Mutating a nanobody against a putative Deinococcus transcriptional regulator

The target, a putative transcriptional regulator from Deinococcus or possibly one domain of it, had this sequence: MPTSTRAAGTNRKRPRHPIDHSARLGRVVQRLREEQEMSQETLADLAGIDRTYVSMLERGLHRVSLELAAAVAGAFDLTLTQLMERVDREPKVKVKPARRAQTKSPS

The starting binder was a nanobody (VHH): QVQLVESGGGLVQAGGSLRLSCAASESIFSFKFMGWFRQAPGPEREFVATINIDSGRKYYRNSVKGRFTISRDNAKNTVYLQMNNMKPEDTAVYYCAAGVPNPLIPFVLTTYWGQGTQVTVSS

Predicted complex (target, then binder):
């Protein structure tokens, strides 16, 4: 479709929307980090990764390798198995914390 | 194997100060980070403070900012945690931690832990 893409139905599925397990992992990691009172930069440093990766991971916008998941688990003193158990228990519905103040401080 | 030896724990009154030390068995420059975690009865270990070895950047648990300071002495392969204005909720076993890069697997750190030192804050 050379020039009519915008007219014929511009809504292509975006490849960057969260994948279900990636979204569940992201919420688990964000909750763990917030319970630990860590910034995203702190978590990135403990896991040996870039802060941008932490941001993408928490939003569920990135495929996470086993190695990256293990590094993140290690930052919380968890095994990969322990982290995945939390992911398996994470519901698909997001629940915003009542006392969420993280929108400004870490970073 | 990396070995970490903590010292400086003890009993202190609320509002008091303690300084923890952690000496590493090898050069601090082989680590990505060093730092402190703590564990009170029941909950899992809590992050307290870390220092990035390469950059020198320091990171703190929010509830300890302004009261605790992490520092290091590279020549002694030692990190310190200066804990001021201590509160009963700071009571825990404090563990030194060091992250060592895995040379074969990118993004993987192996975290080594010390034996722990008890810190008790009485009111």
């Amino acid at each position: 479709m050379p020039t009519s893409t915008r007219a014929a139905g511009t809504n292509r599925k975006r490849p960057r929307h969260p994948i279900d397990h990636s979204a569940r992992l992201g919420r688990v990691v964000q909750r763990l980090r917030e319970e630990q009172e860590m910034s995203q930069e702190t978590l990135a440093d403990l896991a040996g990764i870039d802060r941008t990766y932490v941001s993408m991971l928490e939003r569920g916008l990135h495929r996470v390798s086993l190695e990256l998941a293990a590094a993140v688990a290690g930052a919380f003193d968890l095994t990969l198995t322990q982290l995945m158990e939390r992911v398996d228990r994470e519901p698909k519905v997001k629940v915003k914390p009542a006392r969420r103040a993280q929108t400004k401080s870490p970073s | 194997q990396v070995q970490l030896v903590e010292s400086g724990g003890g009993l202190v009154q609320a509002g008091g100060s303690l300084r923890l030390s952690c000496a590493a068995s090898e050069s601090i420059f082989s680590f990505k980070f060093m730092g402190w975690f703590r564990q009170a009865p029941g909950p899992e270990r809590e992050f307290v403070a870390t220092i990035n070895i390469d950059s020198g950047r320091k990171y703190y648990r929010n509830s300890v900012k302004g009261r605790f300071t992490i520092s290091r002495d590279n020549a002694k392969n030692t990190v310190y945690l200066q804990m001021n204005n201590m509160k009963p909720e700071d009571t825990a076993v404090y563990y030194c931690a060091a992250g060592v890069p895995n040379p074969l697997i990118p993004f993987v750190l192996t975290t080594y832990w010390g034996q722990g030192t008890q810190v008790t804050v009485s009111s």

The site lay mostly on the target's helices, spanning a stretch from E35 to G48, another from E67 to D77, and R86. It combined acidic residues such as E37, E41 and D45 with nonpolar ones such as M38 and L46. All three binder CDR loops touched it, as did much of the framework. Residues are numbered sequentially along each chain, not by an antibody scheme.

The structures and outcomes here were computed, so they are plausible predictions that no measurement has confirmed. Each candidate was made from, and compared with, the best design so far, called the template.

Candidate 1. When Y was changed to H at position 59, binding was predicted to strengthen. In CDR2, Y59 had packed against the target's E41, T42 and D45. Histidine kept that packing and added hydrogen bonds to T42 and D45, suggesting that its compact ring placed polar atoms better for this patch. H59 entered the template.

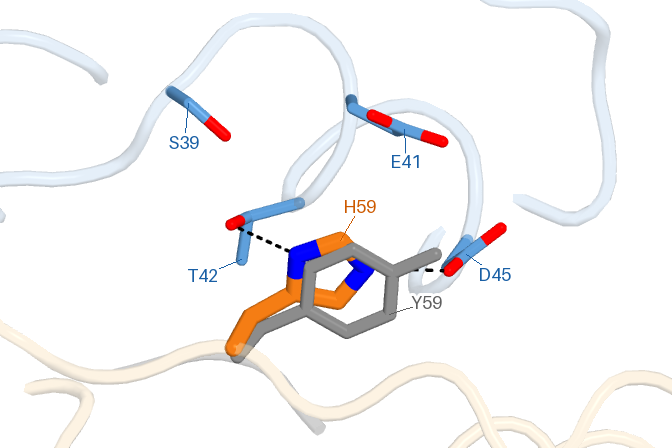
Y to H at position 59 beside the target's E41, T42 and D45, with the old side chain gray, the new one orange and target residues blue. Only one of the repeated predictions is pictured each time, with dashes for its possible hydrogen bonds; a bond that most other predictions lack is treated as absent in the text.

Candidate 2. For this binder, D in place of F at position 33 was expected to hinder binding severely. F33, in CDR1, had rested on the target's L46, and the variant could not be placed reliably on the target. A negative charge plausibly suited neither that greasy leucine nor its acidic neighbor D45. The template kept F33.

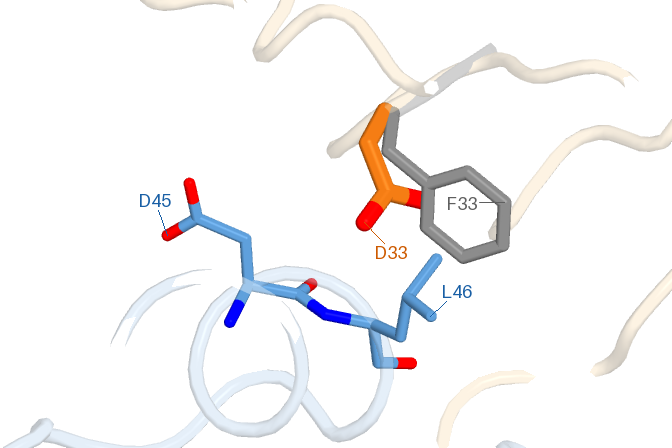
F to D at position 33, overlaid on the template's pose near the target's D45 and L46.

Candidate 3. For the variant with F to N at position 33, T to Q at position 50 and R to H at position 57, binding probably deteriorated. N33 traded packing on the target's L46 for hydrogen bonds to the backbone of D45 and L46. In CDR2, Q50 still lay against L46, while H57, like the arginine before it, only grazed the target. Lost nonpolar cover may have outweighed the new bonds, and the set was dropped.

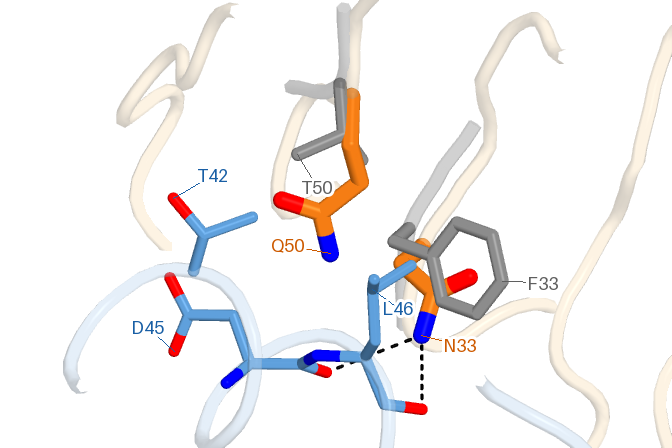
F to N at position 33 and T to Q at position 50, with the target's T42, D45 and L46.

Candidate 4. When F became L at position 33, R became E at position 57 and V became Q at position 108, predicted binding weakened sharply. L33 packed on the target's D45 and L46, but E57 brought a negative charge close to the target's E41 and D45. In CDR3, Q108 lost valine's contact with the target's E67, and the binder's N52 lost its hydrogen bond to D45. Repulsion was a likely contributor, though no mutation was isolated. None was kept.

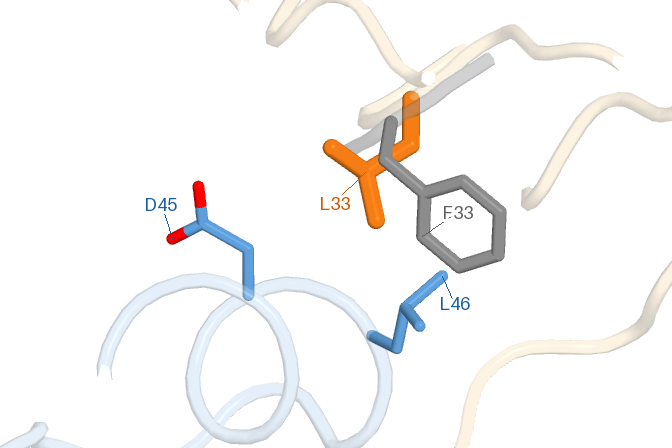
F to L at position 33, near the target's D45 and L46.

Candidate 5. For this binder, F to V at position 33 hindered modelled binding. Valine touched the target's D45 as well as L46, while the binder's H59 stopped packing on D45. That exchange did not clearly explain the decline. The template stayed as it was.

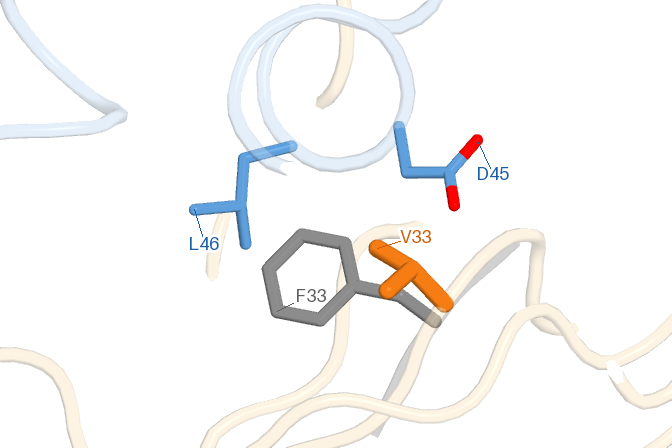
F to V at position 33, near the target's D45 and L46.

Candidate 6. With N to S at position 52, I to T at position 105 and L to F at position 109, binding probably deteriorated. The shorter S52 only brushed the target's D45, to which asparagine had hydrogen-bonded. In CDR3, T105 lost isoleucine's packing on the target's E67, and F109 lay against G74 instead of A47 and G48. Any of these losses could have mattered, and all three mutations were discarded.

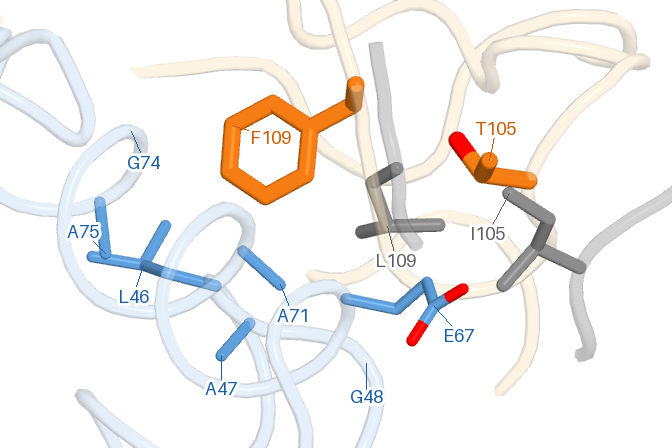
L to F at position 109 and I to T at position 105, with the target's A47, G48, E67 and G74.

Candidate 7. When F was replaced by M at position 33, binding was expected to weaken greatly. Methionine still packed on the target's L46, and the binder's framework F47 gained contact with the target's Q36. The contacts did not account for so large a drop. The template was retained.

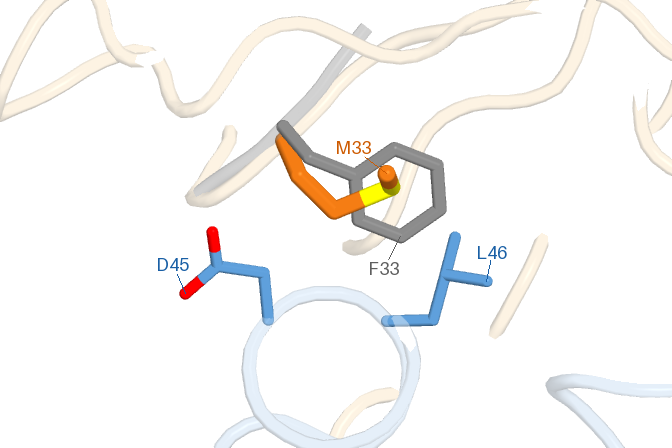
F to M at position 33, near the target's D45 and L46.

Candidate 8. For this binder, H to Y at position 59 with L to R at position 104 was predicted to hinder binding. Tyrosine kept the packing but gave up the hydrogen bonds to the target's T42 and D45, while neither residue at CDR3 position 104 held a lasting contact. This mirrored candidate 1, pointing to the lost bonds as the likely cause. H59 stayed.

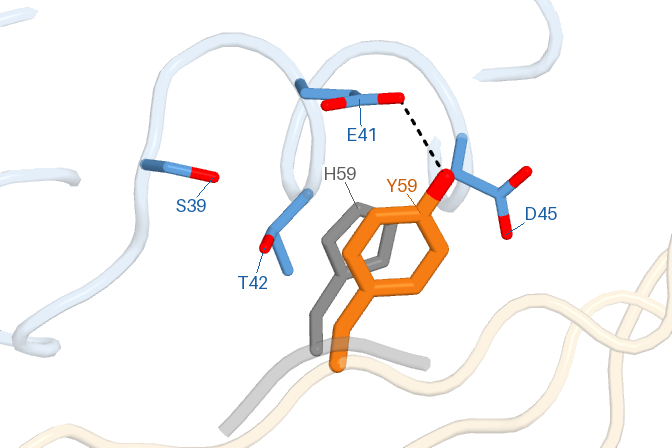
H to Y at position 59, beside the target's E41, T42 and D45.

Candidate 9. For the variant with G to R at position 99 and N to G at position 102, both in CDR3, binding probably improved. Where glycine had made no stable contact, R99 packed on the target's A75 and hydrogen-bonded to the backbone of G74 and A75. Arginine's long reach and several donors suit exposed carbonyls at a helix end. Position 102 stayed out of contact, though glycine may have altered the loop. Both mutations entered the template, despite the binder's F37 and T50 leaving the target's L46.

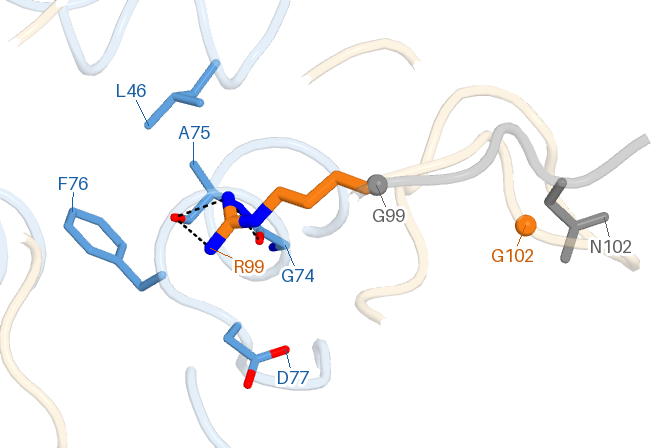
G to R at position 99 and N to G at position 102, with the old binder overlaid on the new pose near the target's G74 and A75.

Candidate 10. When R was changed to K at position 57 and H to R at position 59, computed binding weakened. R57 had by now formed a salt bridge with the target's D45, which K57 did not maintain. R59 bridged to D45 instead, but the hydrogen bonds from the binder's H59 and N52 disappeared. Positive charge alone was apparently not enough here. Neither mutation was kept.

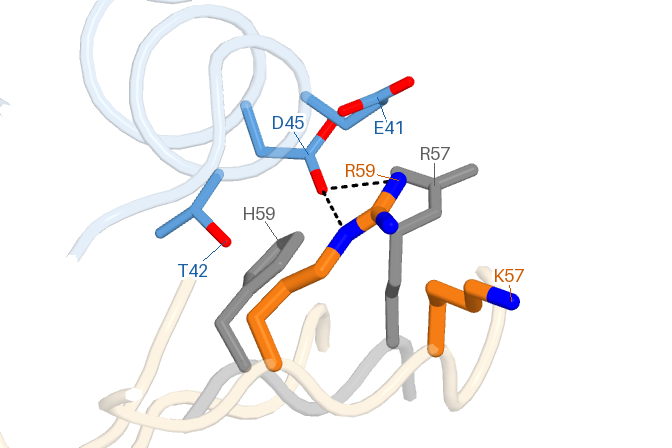
H to R at position 59 and R to K at position 57, with the target's E41, T42 and D45.

Candidate 11. For this binder, R to W at position 99 was predicted to hinder binding greatly. Tryptophan packed on the target's L46 but lost arginine's hydrogen bonds to the backbone of G74 and A75. This single mutation suggested that arginine's polar reach mattered more than bulk. R99 remained.

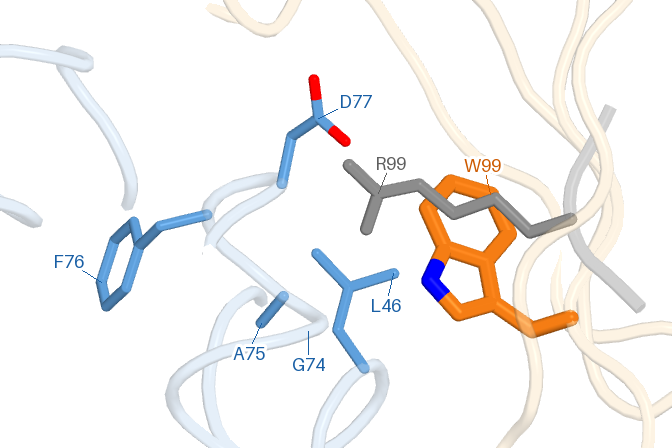
R to W at position 99, with the target's L46, G74 and A75.

Candidate 12. With V to T at position 108, binding probably persisted about unchanged. Valine had packed on the target's A70 in this template, whereas the similarly shaped but more polar threonine only skimmed it. That contact seemed to contribute little, and the template kept V108.

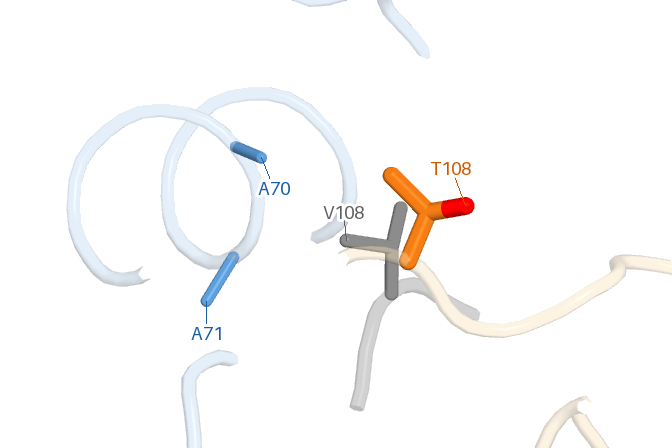
V to T at position 108, near the target's A70 and A71.

Candidate 13. When F became V at position 33, K became L at position 58 and I became V at position 105, binding was expected to strengthen. V33 packed on the target's D45 and L46 as F33 had, and the binder's F37 regained L46. Positions 58 and 105 had no consistent target contact before or after. Since V33 alone had fared worse in candidate 5, its companions or the newer template may have made the difference. All three were carried forward.

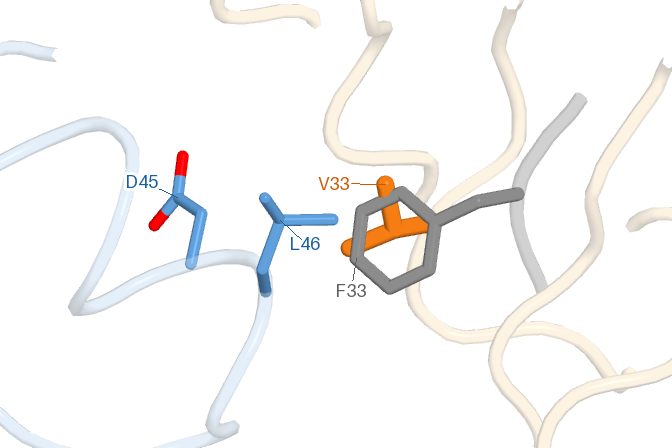
F to V at position 33, against the target's D45 and L46.

Candidate 14. For this binder, N to W at position 52, R to S at position 99 and V to H at position 108 together hindered predicted binding severely. W52 touched the target's D45 without asparagine's hydrogen bond. S99 lost arginine's backbone bonds, by then to the target's L46 and A71, and H108 lay on G74 instead of E67. The binder shifted, and its V33 and F37 left L46, plausibly because two polar anchors had gone at once. The set was rejected.

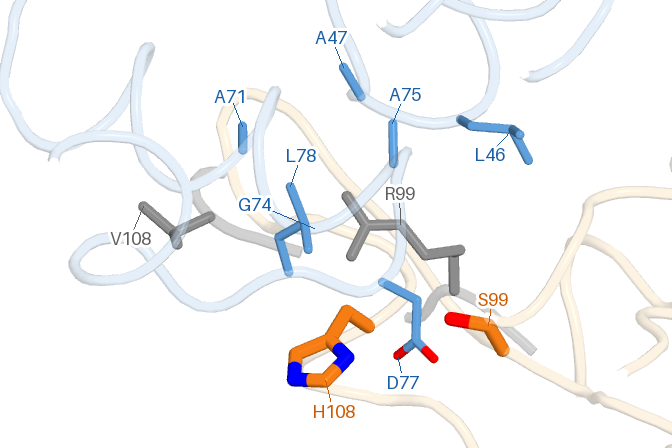
R to S at position 99 and V to H at position 108, with the target's L46, A71 and G74.

Candidate 15. For the variant with F to L at position 29, M to I at position 34 and H to G at position 59, binding probably improved. The two CDR1 positions stayed out of contact. G59 gave up histidine's packing and hydrogen bonds, only grazing the target's T42, while the binder's F47 gained contact with the target's Q36 and its T50 with L46. Removing a side chain may have let the surfaces settle together, or the CDR1 mutations may have acted indirectly. All three entered the template.

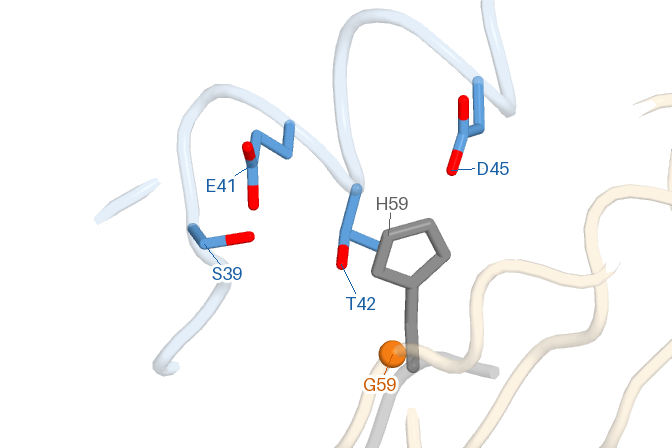
H to G at position 59, beside the target's E41, T42 and D45.

Candidate 16. When G was changed to V at position 59 and R to H at position 99, modelled binding weakened sharply. V59 packed on the target's T42 and L46. H99 bonded to the target's backbone at D45 instead of L46, and touched G48 instead of G74. The binder moved, with its V33 leaving the target's L46 and its F47 leaving Q36. Either added bulk at 59 or shorter reach at 99 could have been responsible. Neither mutation was kept.

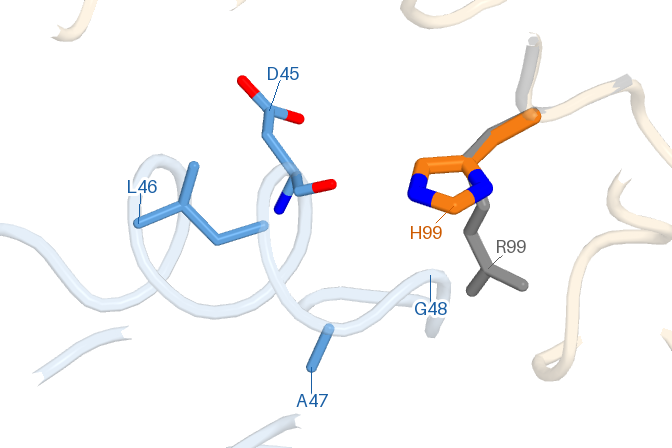
R to H at position 99, with the old binder overlaid on the new pose near the target's D45, L46 and G48.

Candidate 17. For this binder, R to I at position 57, G to V at position 59 and L to V at position 109 were expected to hinder binding greatly. No dependable placement on the target emerged. R57 had packed on the target's E41 and formed a salt bridge with D45, which isoleucine cannot do, whereas G59 and L109 had made only glancing contacts. The lost charge was one possible cause, and the template stood.

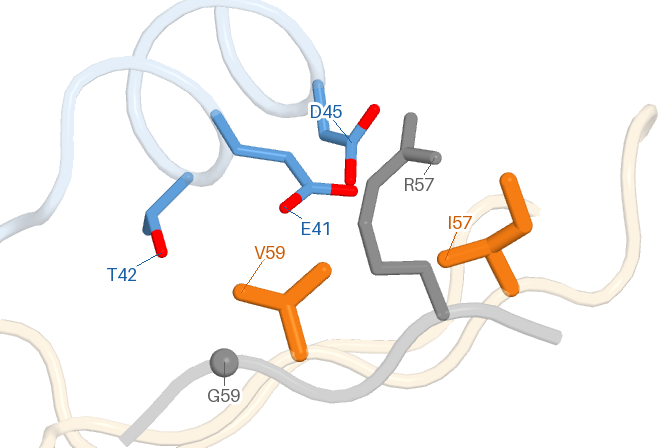
R to I at position 57 and G to V at position 59, with the target's E41, T42 and D45.

Candidate 18. With R to L at position 57 and G to Y at position 59, binding probably deteriorated greatly. L57 lost the salt bridge to the target's D45 and only brushed T42. Y59 packed on the target's M38, T42 and L46, but the binder was displaced, its V33 leaving L46 and its R99 leaving G74. The new packing apparently could not repay these losses, and both mutations were dropped.

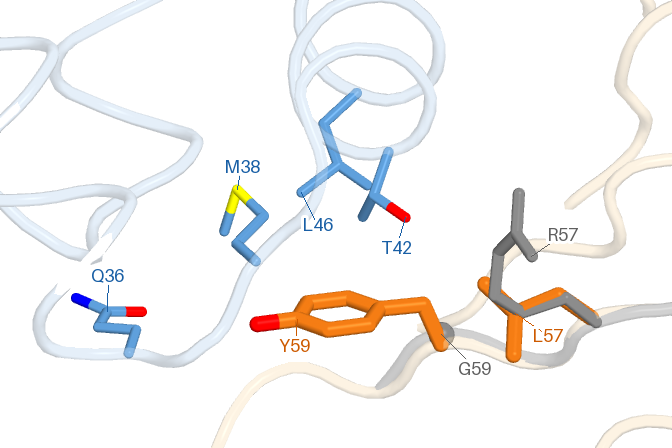
G to Y at position 59 and R to L at position 57, with the old binder overlaid on the new pose near the target's M38, T42 and L46.

The best design overall was candidate 15, which carried L29, V33, I34, L58, G59, R99, G102 and V105. It was predicted to bind far better than the starting nanobody, with a confidently modelled interface.

Its sequence was: QVQLVESGGGLVQAGGSLRLSCAASESILSFKVIGWFRQAPGPEREFVATINIDSGRLGYRNSVKGRFTISRDNAKNTVYLQMNNMKPEDTAVYYCAARVPGPLVPFVLTTYWGQGTQVTVSS

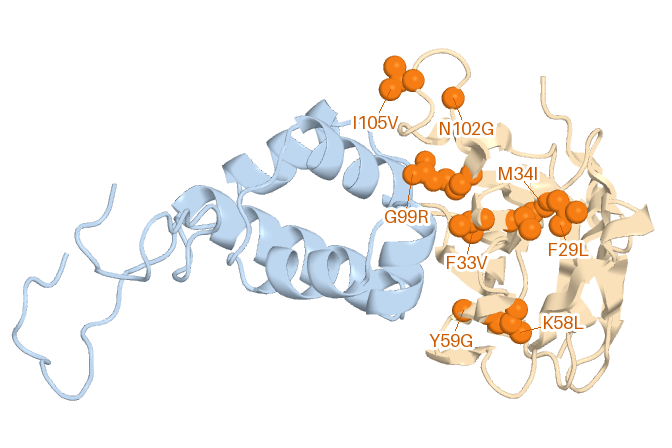
The final complex, with the target pale blue, the binder pale orange and side chains that differ from the start as orange spheres.

The predictions favored a binder that covered the target's L46 with uncharged side chains, here V33, F37 and T50, and met the target's D45 with a hydrogen bond from N52 and a salt bridge from R57. They also favored arginine at binder position 99, long enough to bond to the target's backbone while packing near G74. At position 59, histidine did better than tyrosine, and glycine did better still in the company of two CDR1 mutations.

The binder's framework carried much of the remaining interface, though its contact residues were never mutated. R45 and F47 bonded through backbone contacts with the target's Q36, and R61, N62 and S63 gripped the target's E37. The binder's E44 paired with the target's R86, and W113 packed on the target's D77.

The predictions argued against acidic side chains facing the target's E41 and D45, and against replacing the binder's N52, R57 or R99, although only R99 was tested alone. Refilling position 59 with valine or tyrosine also fared badly, each time alongside the loss of an arginine. Position 33 called for caution, since methionine did poorly despite being nonpolar, and valine was favored only in a later template with other mutations.